# Designing a minibinder for a Halocatena DsbA family protein

The target is a DsbA family protein from Halocatena, possibly a single domain of it.

Target sequence: MSGSDHPSQGPTARRLSRRALLTLSVGAVGSLAGCTVPFLGGPEPPDCTGDQITELPAPASGPEEAPVTVAIYTDFDCPHCRDFFTETYPTVRDRIPTNKARFVHHDFPIPVSEWSYPVANAARAVQNARSEAAFWDFSERAYRHESEYSTAVLEELARKTKTDPEIVRRASEQLPYCQLLKQEREHGRDRGVEGTPTVFVNDQKLEAPSADELTAAITDP

Starting binder sequence: MKKNYSKVEPAFLAALQLFYKYRKEPSEELKKEIRKLLKEMSDEQREYFLEYVKKRNPEFYEKLIQ

Predicted complex (target, then binder):
């Protein structure tokens, strides 16, 4: 089978590629990545190990028949996402008619931190064990803990959403939704998401919108 | 309508990630890199980042603005 395995063996291909790339890496890749690699890396996305749950719909709030869909791409440890879910989202919900919009939470773990995937896994475990409504309750509470996550915080949030804390703890540690979250992230990238929060009102992209901006997009398209 | 130009900029994200590393293990190198990234941010994102740091680690904030 030509080209399947070891024509470009990892170490050998890397040595040859690195030599060629090093001579050609004056440009795009080497200048930023090489310069700051020891200090650029926020955490890498985790390896997805163990049994994975790969089919669970993005959790939504609001009527299925709402004329407007608001898709929110978000990372649980992003400061702007905390501002969105603790200030913007509730404000907009209070301003618009109850049946106007269906809000959809899309995971987009950059990751900002080592907690981006664990918290998102915990929230998905709440969704799977309980409901979309429980997911939204858990998640709105969780965003208040941006930069301060711990296993203890997640267990307490589970209790507040009537979810067995052990389910949430295991999900945050074993990451059974890891692959699902990576697929969500890739879908967001394909849709043009470059940072969080990114909000689509139907097909209109808004980056970190204010409450006024989001309200206007929902009500005065 | 107030425009919100706050797309999360690459420099802001990188600085935030380095700040989380700094909180775990402070170093002069991380401080220098964060200062470098501050120069690349828009004024709006720089102000947000500095206020964010000030609330969470005022000692480091003081080092950043020196």
């Amino acid at each position: 089978m030509s080209g399947s395995d070891h024509p470009s063996q990892g170490p050998t291909a890397r040595r040859l590629s690195r030599r060629a790339l090093l001579t050609l890496s004056v440009g795009a890749v080497g200048s930023l990545a090489g310069c700051t690699v020891p200090f650029l890396g926020g955490p890498e996305p985790p390896d997805c190990t163990g049994d994975q749950i790969t089919e669970l719909p993005a959790p939504a709030s609001g009527p299925e028949e709402a004329p407007v869909t608001v898709a929110i791409y978000t990372d649980f440890d992003c400061p702007h996402c905390r501002d969105f879910f603790t200030e913007t989202y509730p404000t907009v919900r209070d301003r618009i008619p109850t049946n106007k919009a269906r809000f959809v939470h899309h995971d987009f773990p950059i990751p900002v931190s080592e907690w981006s995937y664990p918290v998102a896994n915990a929230a998905r475990a709440v969704q799977n064990a309980r409901s979309e409504a429980a997911f939204w309750d858990f998640s709105e509470r969780a965003y208040r803990h941006e930069s301060e996550y711990s296993t203890a915080v997640l267990e307490e949030l589970a209790r507040k959403t009537k979810t067995d804390p052990e389910i949430v703890r295991r999900a945050s540690e074993q990451l059974p939704y890891c692959q699902l979250l990576k697929q969500e992230r890739e879908h967001g990238r394909d849709r043009g998401v470059e940072g969080t929060p990114t909000v689509f009102v139907n097909d209109q992209k808004l980056e970190a919108p204010s409450a006024d901006e989001l309200t206007a997009a929902i009500t005065d398209p | 309508m107030k425009k919100n130009y706050s797309k999360v900029e690459p420099a802001f994200l990188a600085a935030l990630q380095l700040f989380y590393k700094y909180r775990k293990e402070p170093s002069e190198e991380l401080k220098k890199e964060i200062r470098k990234l501050l120069k690349e941010m828009s004024d709006e994102q720089r102000e947000y980042f500095l206020e964010y740091v000030k609330k969470r680690n005022p000692e480091f904030y003081e080092k950043l603005i020196q």

All structures and binding effects here come from computational prediction and are plausible estimates, not measurements.

## The N-terminus and first helix

What happens when the binder's Met1, which rests against target Glu213, changes to Asp? Predicted binding is essentially unchanged, so the starting design remains the reference, the best design so far. The binder shifts and Asp1 finds no lasting partner, suggesting that the original contact matters little.

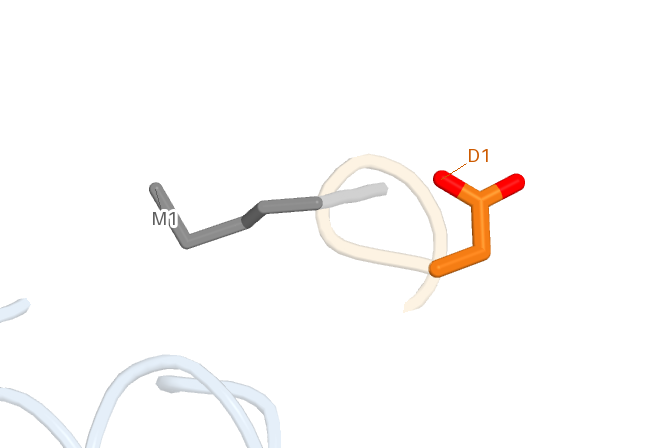
Met1 to Asp, with the old binder overlaid on the new pose, old side chain gray and new orange; target residues, blue in these close-ups, are too distant to appear. Throughout, dashed lines are the polar contacts of just the one model drawn; the text goes by what most predictions agree on, which may be fewer bonds.

Tyr20, in the binder's first helix, touches target Asp77, Ser113 and Ser147 and hydrogen-bonds to Glu146. How does Tyr20 to Phe fare? It is predicted to boost binding greatly and becomes the reference. The hydrogen bond goes, but the ring keeps its other neighbors, and a shifted pose brings binder Leu18 against target Gly41 and binder Lys24 against target Glu114. Removing the hydroxyl may let the helix settle more snugly.

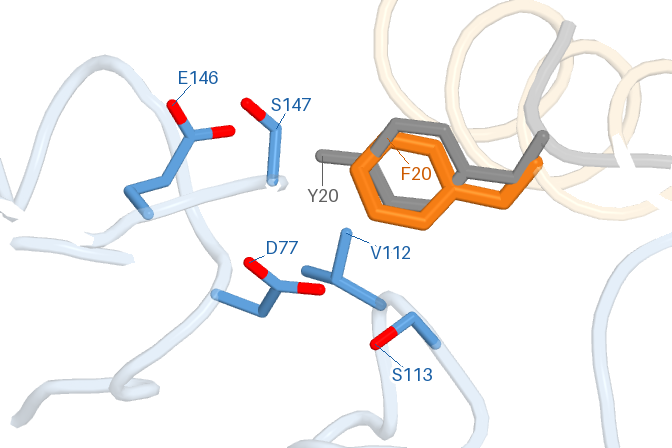
Tyr20 to Phe, with target Asp77, Val112, Ser113, Glu146 and Ser147.

Does Lys2 to Arg matter, given that this binder lysine forms a salt bridge with target Asp212? The calculation is indifferent, and the reference stays. Arg2 holds no persistent contact, while binder Lys21 gains a hydrogen bond to the backbone of target Gly41. The terminal salt bridge seems dispensable.

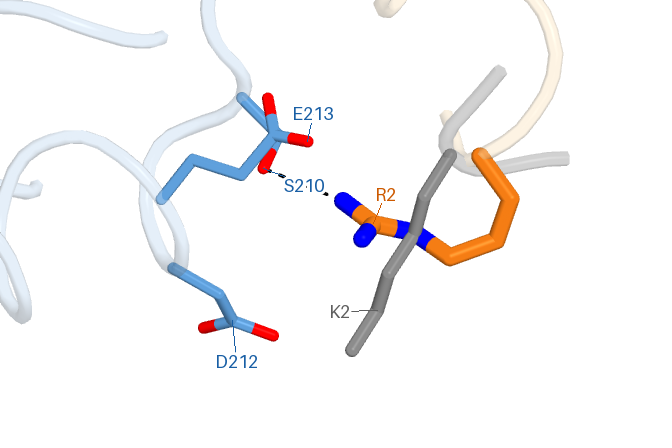
Lys2 to Arg, near target Ser210, Asp212 and Glu213.

## The N-terminal loop and the His80 patch

Binder Ser6 only grazes target Glu207 and Ala208. What does Ser6 to Tyr do? It is expected to hurt and is dropped. Tyr6 lies against both residues and target Gly195 through Pro197, hydrogen-bonding to Thr198 and the Pro197 backbone. However, the binder moves, and its Leu13, Gln17 and Leu18 lose packing against the target. The bulky ring probably gains its contacts at the first helix's expense.

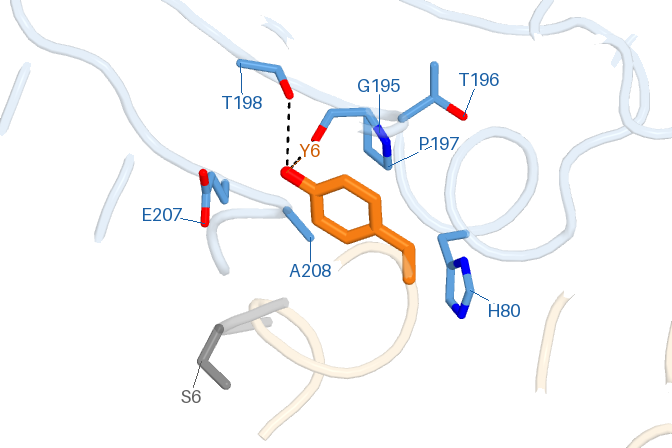
Ser6 to Tyr, with the old binder overlaid on the new pose, near target Gly195 through Thr198, Glu207 and Ala208.

Binder Tyr5 leans on target Ala208, and binder Lys24 forms a salt bridge with target Glu114. What follows from Tyr5 to Val together with Lys24 to Asn? The pair is predicted to diminish binding and is not kept. In the shifted pose, Val5 has no regular partner and Asn24 merely brushes Glu114. Losing either the ring or the charge could be responsible.

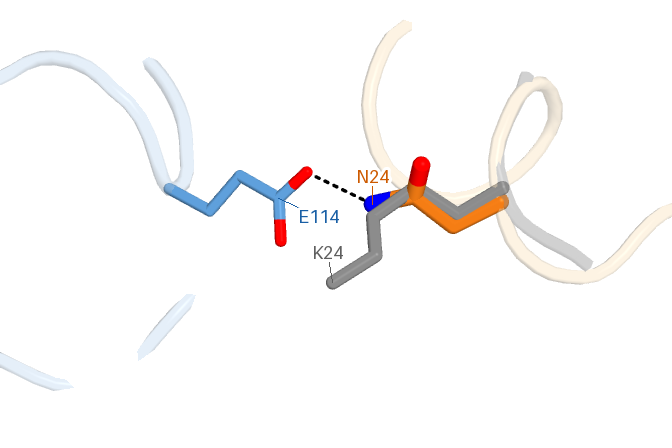
Lys24 to Asn, with the old binder overlaid on the new pose, beside target Glu114.

How about Tyr5 to Trp combined with Tyr48 to Arg? Binder Tyr5 touches target Ala208, while Tyr48, in the binder's third helix, covers target Pro79 and His80 and hydrogen-bonds to Asp83. The calculation disfavors this step, leaving the reference in place. Trp5 moves to His80, and Arg48 forms a salt bridge with Asp83 but gives up the tyrosine's packing. An ion pair may be a poor trade for that cover, though the two mutations cannot be separated.

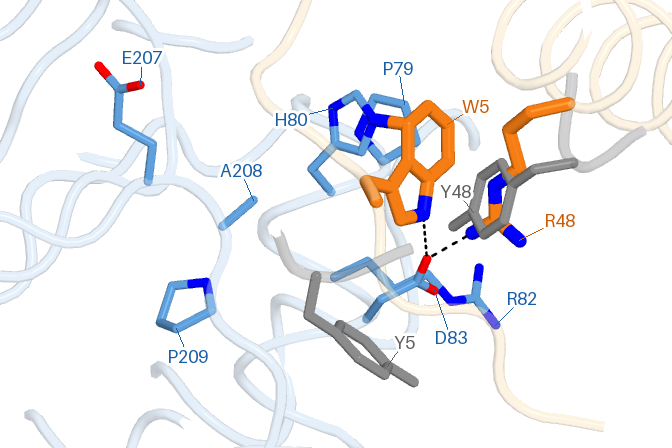
Tyr48 to Arg and Tyr5 to Trp, with target Pro79, His80, Asp83 and Ala208.

Phe12, in the binder's first helix, also sits against target Pro79 and His80. What is the effect of Phe12 to Leu? It is predicted to diminish binding sharply and is rejected. No reliable bound arrangement emerges, which suggests that hydrophobicity alone cannot replace the flat ring.

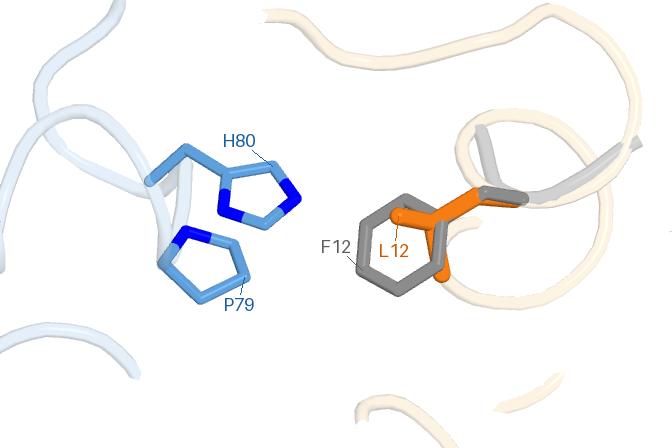
Phe12 to Leu, with the variant overlaid on the earlier pose, beside target Pro79 and His80.

And Phe12 to Val, at that same contact with target Pro79 and His80? This is expected to hurt badly as well, so Phe12 stays. The binder's placement is again uncertain. Short, branched valine presumably covers too little of the patch.

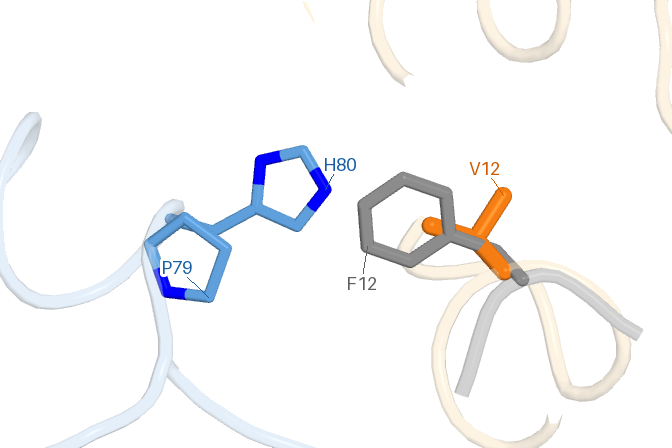
Phe12 to Val, beside target Pro79 and His80.

## Along the first helix and its flanks

Binder Arg23 hydrogen-bonds to the backbone of target Ser147, whereas Leu30, in the binder's second helix, has no consistent target contact. How do Arg23 to Pro and Leu30 to Ala fare together? They are strongly disfavored by the calculation and discarded. Neither new residue engages the target, and the binder's Leu18 and Lys24 lose hold of target Gly41 and Glu114. Proline cannot donate the hydrogen bond and may distort the helix, while Ala30 could loosen the binder's own fold.

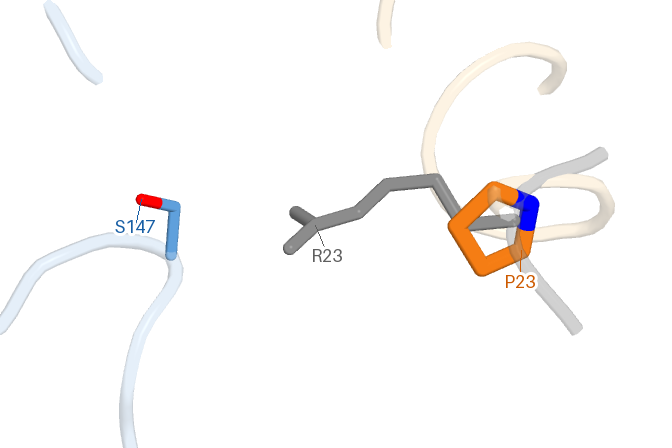
Arg23 to Pro, near target Ser147.

What comes of Val8 to Gln, where the binder's loop lightly meets target Thr196 and Glu207? This mutation is expected to help and enters the reference. The pose adjusts, and Gln8 hydrogen-bonds to the Thr196 backbone. A longer side chain ending in an amide likely suits exposed backbone better than valine does.

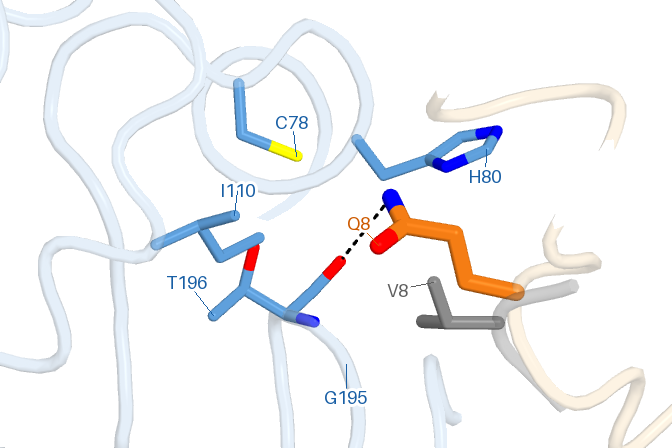
Val8 to Gln, with target Cys78, His80, Ile110, Gly195 and Thr196.

Binder Ser6 skims target Glu207 and Ala208, and binder Lys21 can hydrogen-bond to the backbone of target Gly41. What about Ser6 to Gly with Lys21 to Met? Together they are predicted to boost binding, and both are carried forward. Gly6 remains in light contact, Met21 settles against target Gly42, and the pose shifts so that binder Asn4 hydrogen-bonds to target Glu213. Glycine may free the binder's loop, and methionine may suit the target's glycine-rich stretch, but neither is tested alone.

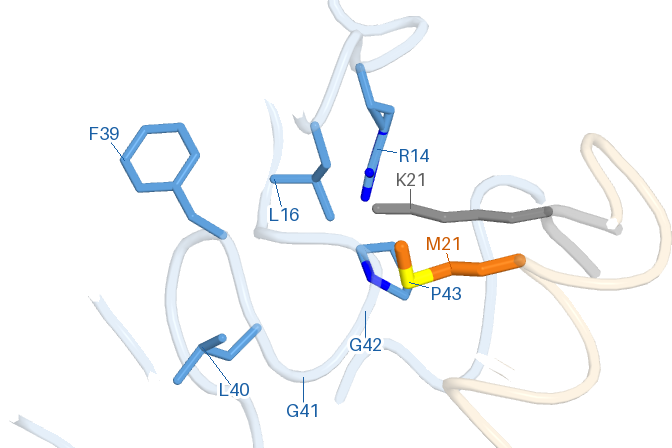
Lys21 to Met, near target Phe39, Leu40, Gly41, Gly42 and Pro43.

Binder Lys7 lies along target Glu194 and Glu207, forming a salt bridge with the former. Binder Gln17 touches target Pro43 and Val112 and hydrogen-bonds to the Pro111 backbone. What do Lys7 to Tyr and Gln17 to Phe do together? They are expected to hurt substantially, and the reference stands. Tyr7 touches both glutamates and target Gly195 without a salt bridge, while Phe17 retains only Pro43. The binder shifts, separating its Phe20 from target Asp77. Either lost polar interaction might explain the decline.

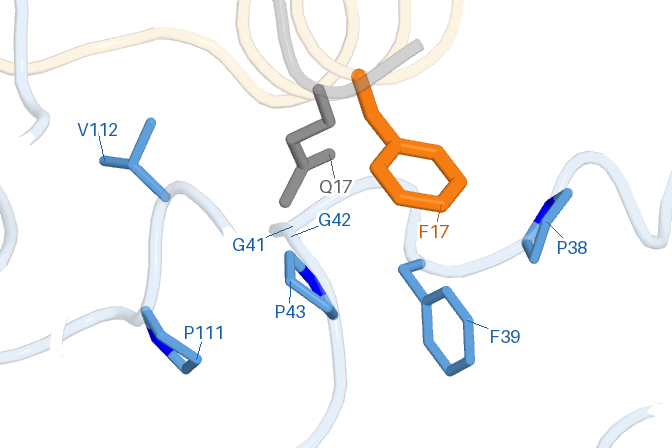
Gln17 to Phe, near target Pro43, Pro111 and Val112.

The binder's Leu16 nestles against target Pro79 and Val112. How is Leu16 to Phe received? The calculation heavily disfavors it, so leucine stays. The complex cannot be placed with confidence, perhaps because the larger, rigid ring crowds a space that fits leucine.

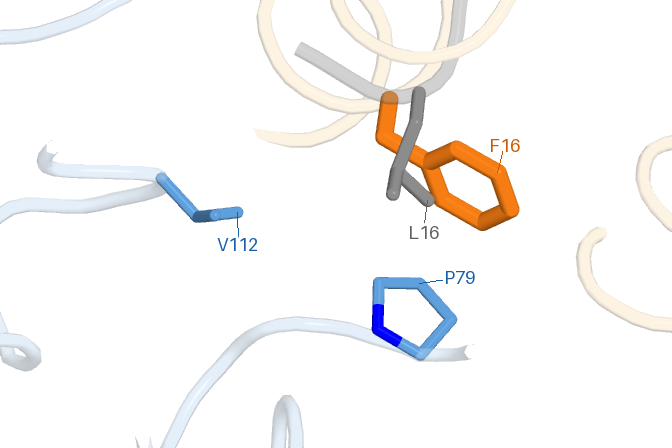
Leu16 to Phe, with target Pro79 and Val112.

What does Arg23 to Glu do on its own, at the binder's hydrogen bond to the target Ser147 backbone? It is predicted to diminish binding greatly and is set aside. Glu23 has no stable partner, and the pose moves, breaking binder Arg56's salt bridge with target Glu146 and binder Phe20's contact with target Asp77. Like proline, glutamate lacks arginine's hydrogen-bond donors, a likely shared cause. Its charge may also clash with this acidic region.

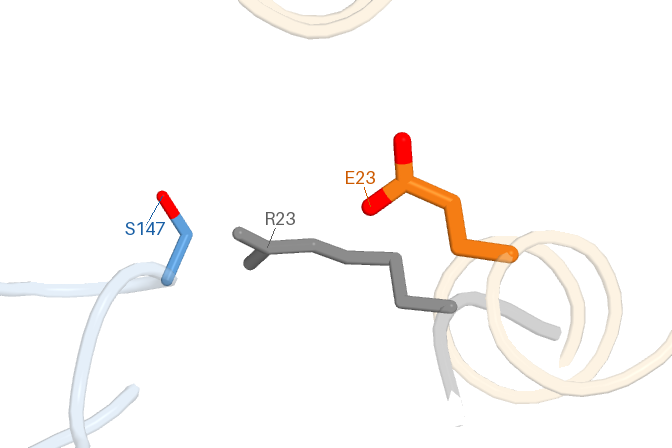
Arg23 to Glu, near target Ser147.

## The N-terminal loop and start of the first helix

In the current reference, binder Lys2 forms salt bridges with target Asp83 and Glu87. What does Lys2 to Asn change? Predicted binding stays about level, and the mutation is not adopted. The pose shifts, and Asn2 hydrogen-bonds to the side chain and backbone of target Asp212. As with arginine, the result suggests that no particular partner is essential here.

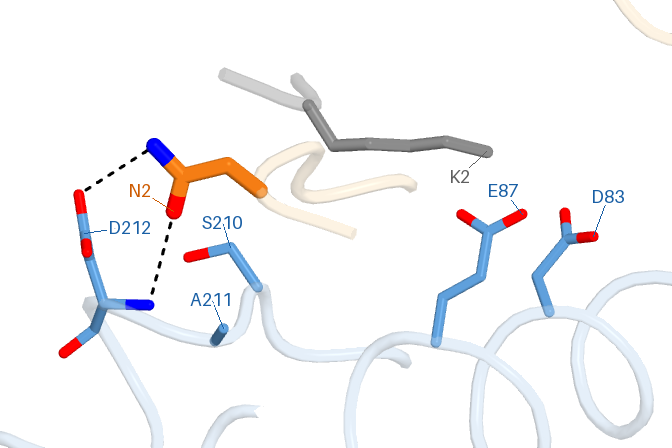
Lys2 to Asn, with target Asp83, Glu87 and Asp212.

How does Phe12 to Met fare, with this binder ring now resting on target His80? It is expected to hurt, so the reference is retained. Met12 still reaches His80, but binder Gln8 loses a hydrogen bond to that histidine and binder Leu16 slips off target Val112. With leucine and valine also disfavored, the ring probably helps position its neighbors.

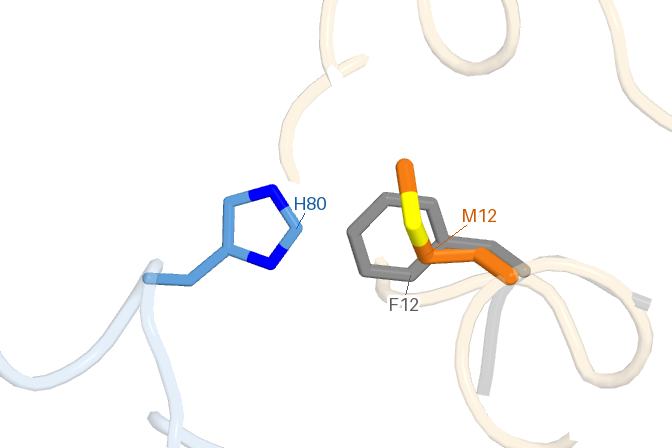
Phe12 to Met, beside target His80.

What about Lys7 to Ala alone, at the binder's salt bridge with target Glu194 and contact with Glu207? The calculation disfavors it, and Lys7 is kept. Ala7 makes only faint contacts, the pose shifts, and binder Asn4 and Gln8 lose their hydrogen bonds to target Glu213 and His80. Lysine's charge likely tethers the loop, which also fits the earlier step containing Tyr7.

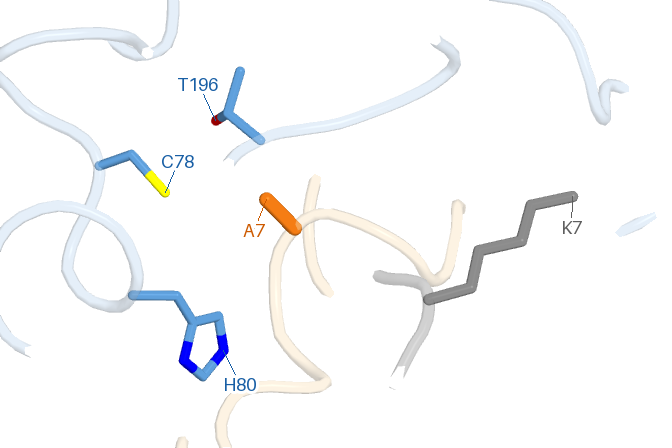
Lys7 to Ala, with the old binder overlaid on the new pose, near target Cys78, His80 and Thr196.

## The resulting complex

The best design carries Tyr20 to Phe, Val8 to Gln, Ser6 to Gly and Lys21 to Met. It is strongly favored over the start, and its interface is predicted with confidence.

Final binder sequence: MKKNYGKQEPAFLAALQLFFMYRKEPSEELKKEIRKLLKEMSDEQREYFLEYVKKRNPEFYEKLIQ

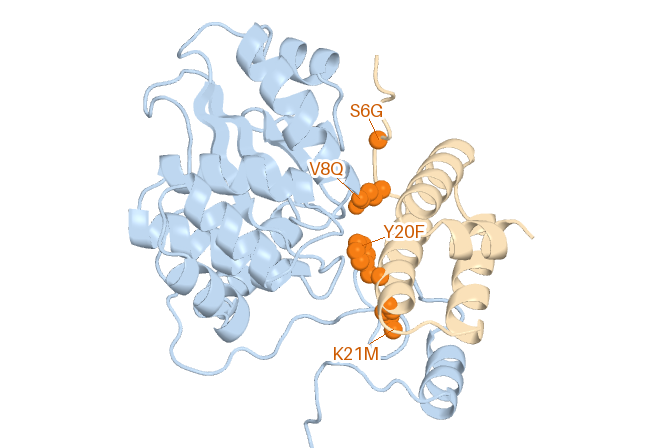
The whole final complex, with the target pale blue, the binder pale orange and the changed side chains as orange spheres.

## What this target wants

The predictions favor a closely fitted nonpolar center: binder Phe12 on target His80, Leu16 against target Pro79 and Val112, and Phe20, without a hydroxyl, near target Asp77, Ser113 and Ser147. Around it, they favor polar anchors: binder Lys7 at target Glu194, Gln8 at target Thr196 and His80, and Arg23 at the target Ser147 backbone.

Paired mutations give weaker support for keeping binder Tyr5, Gln17, Lys24 and Tyr48, and for Gly6 with Met21. Binder positions 1 and 2 appear tolerant.

The calculations argue against aliphatic residues at binder position 12, bulky rings at 6 or 16, and losing the positive side chains at 7 or 23. New contacts are not expected to help when they displace the first helix from its existing ones.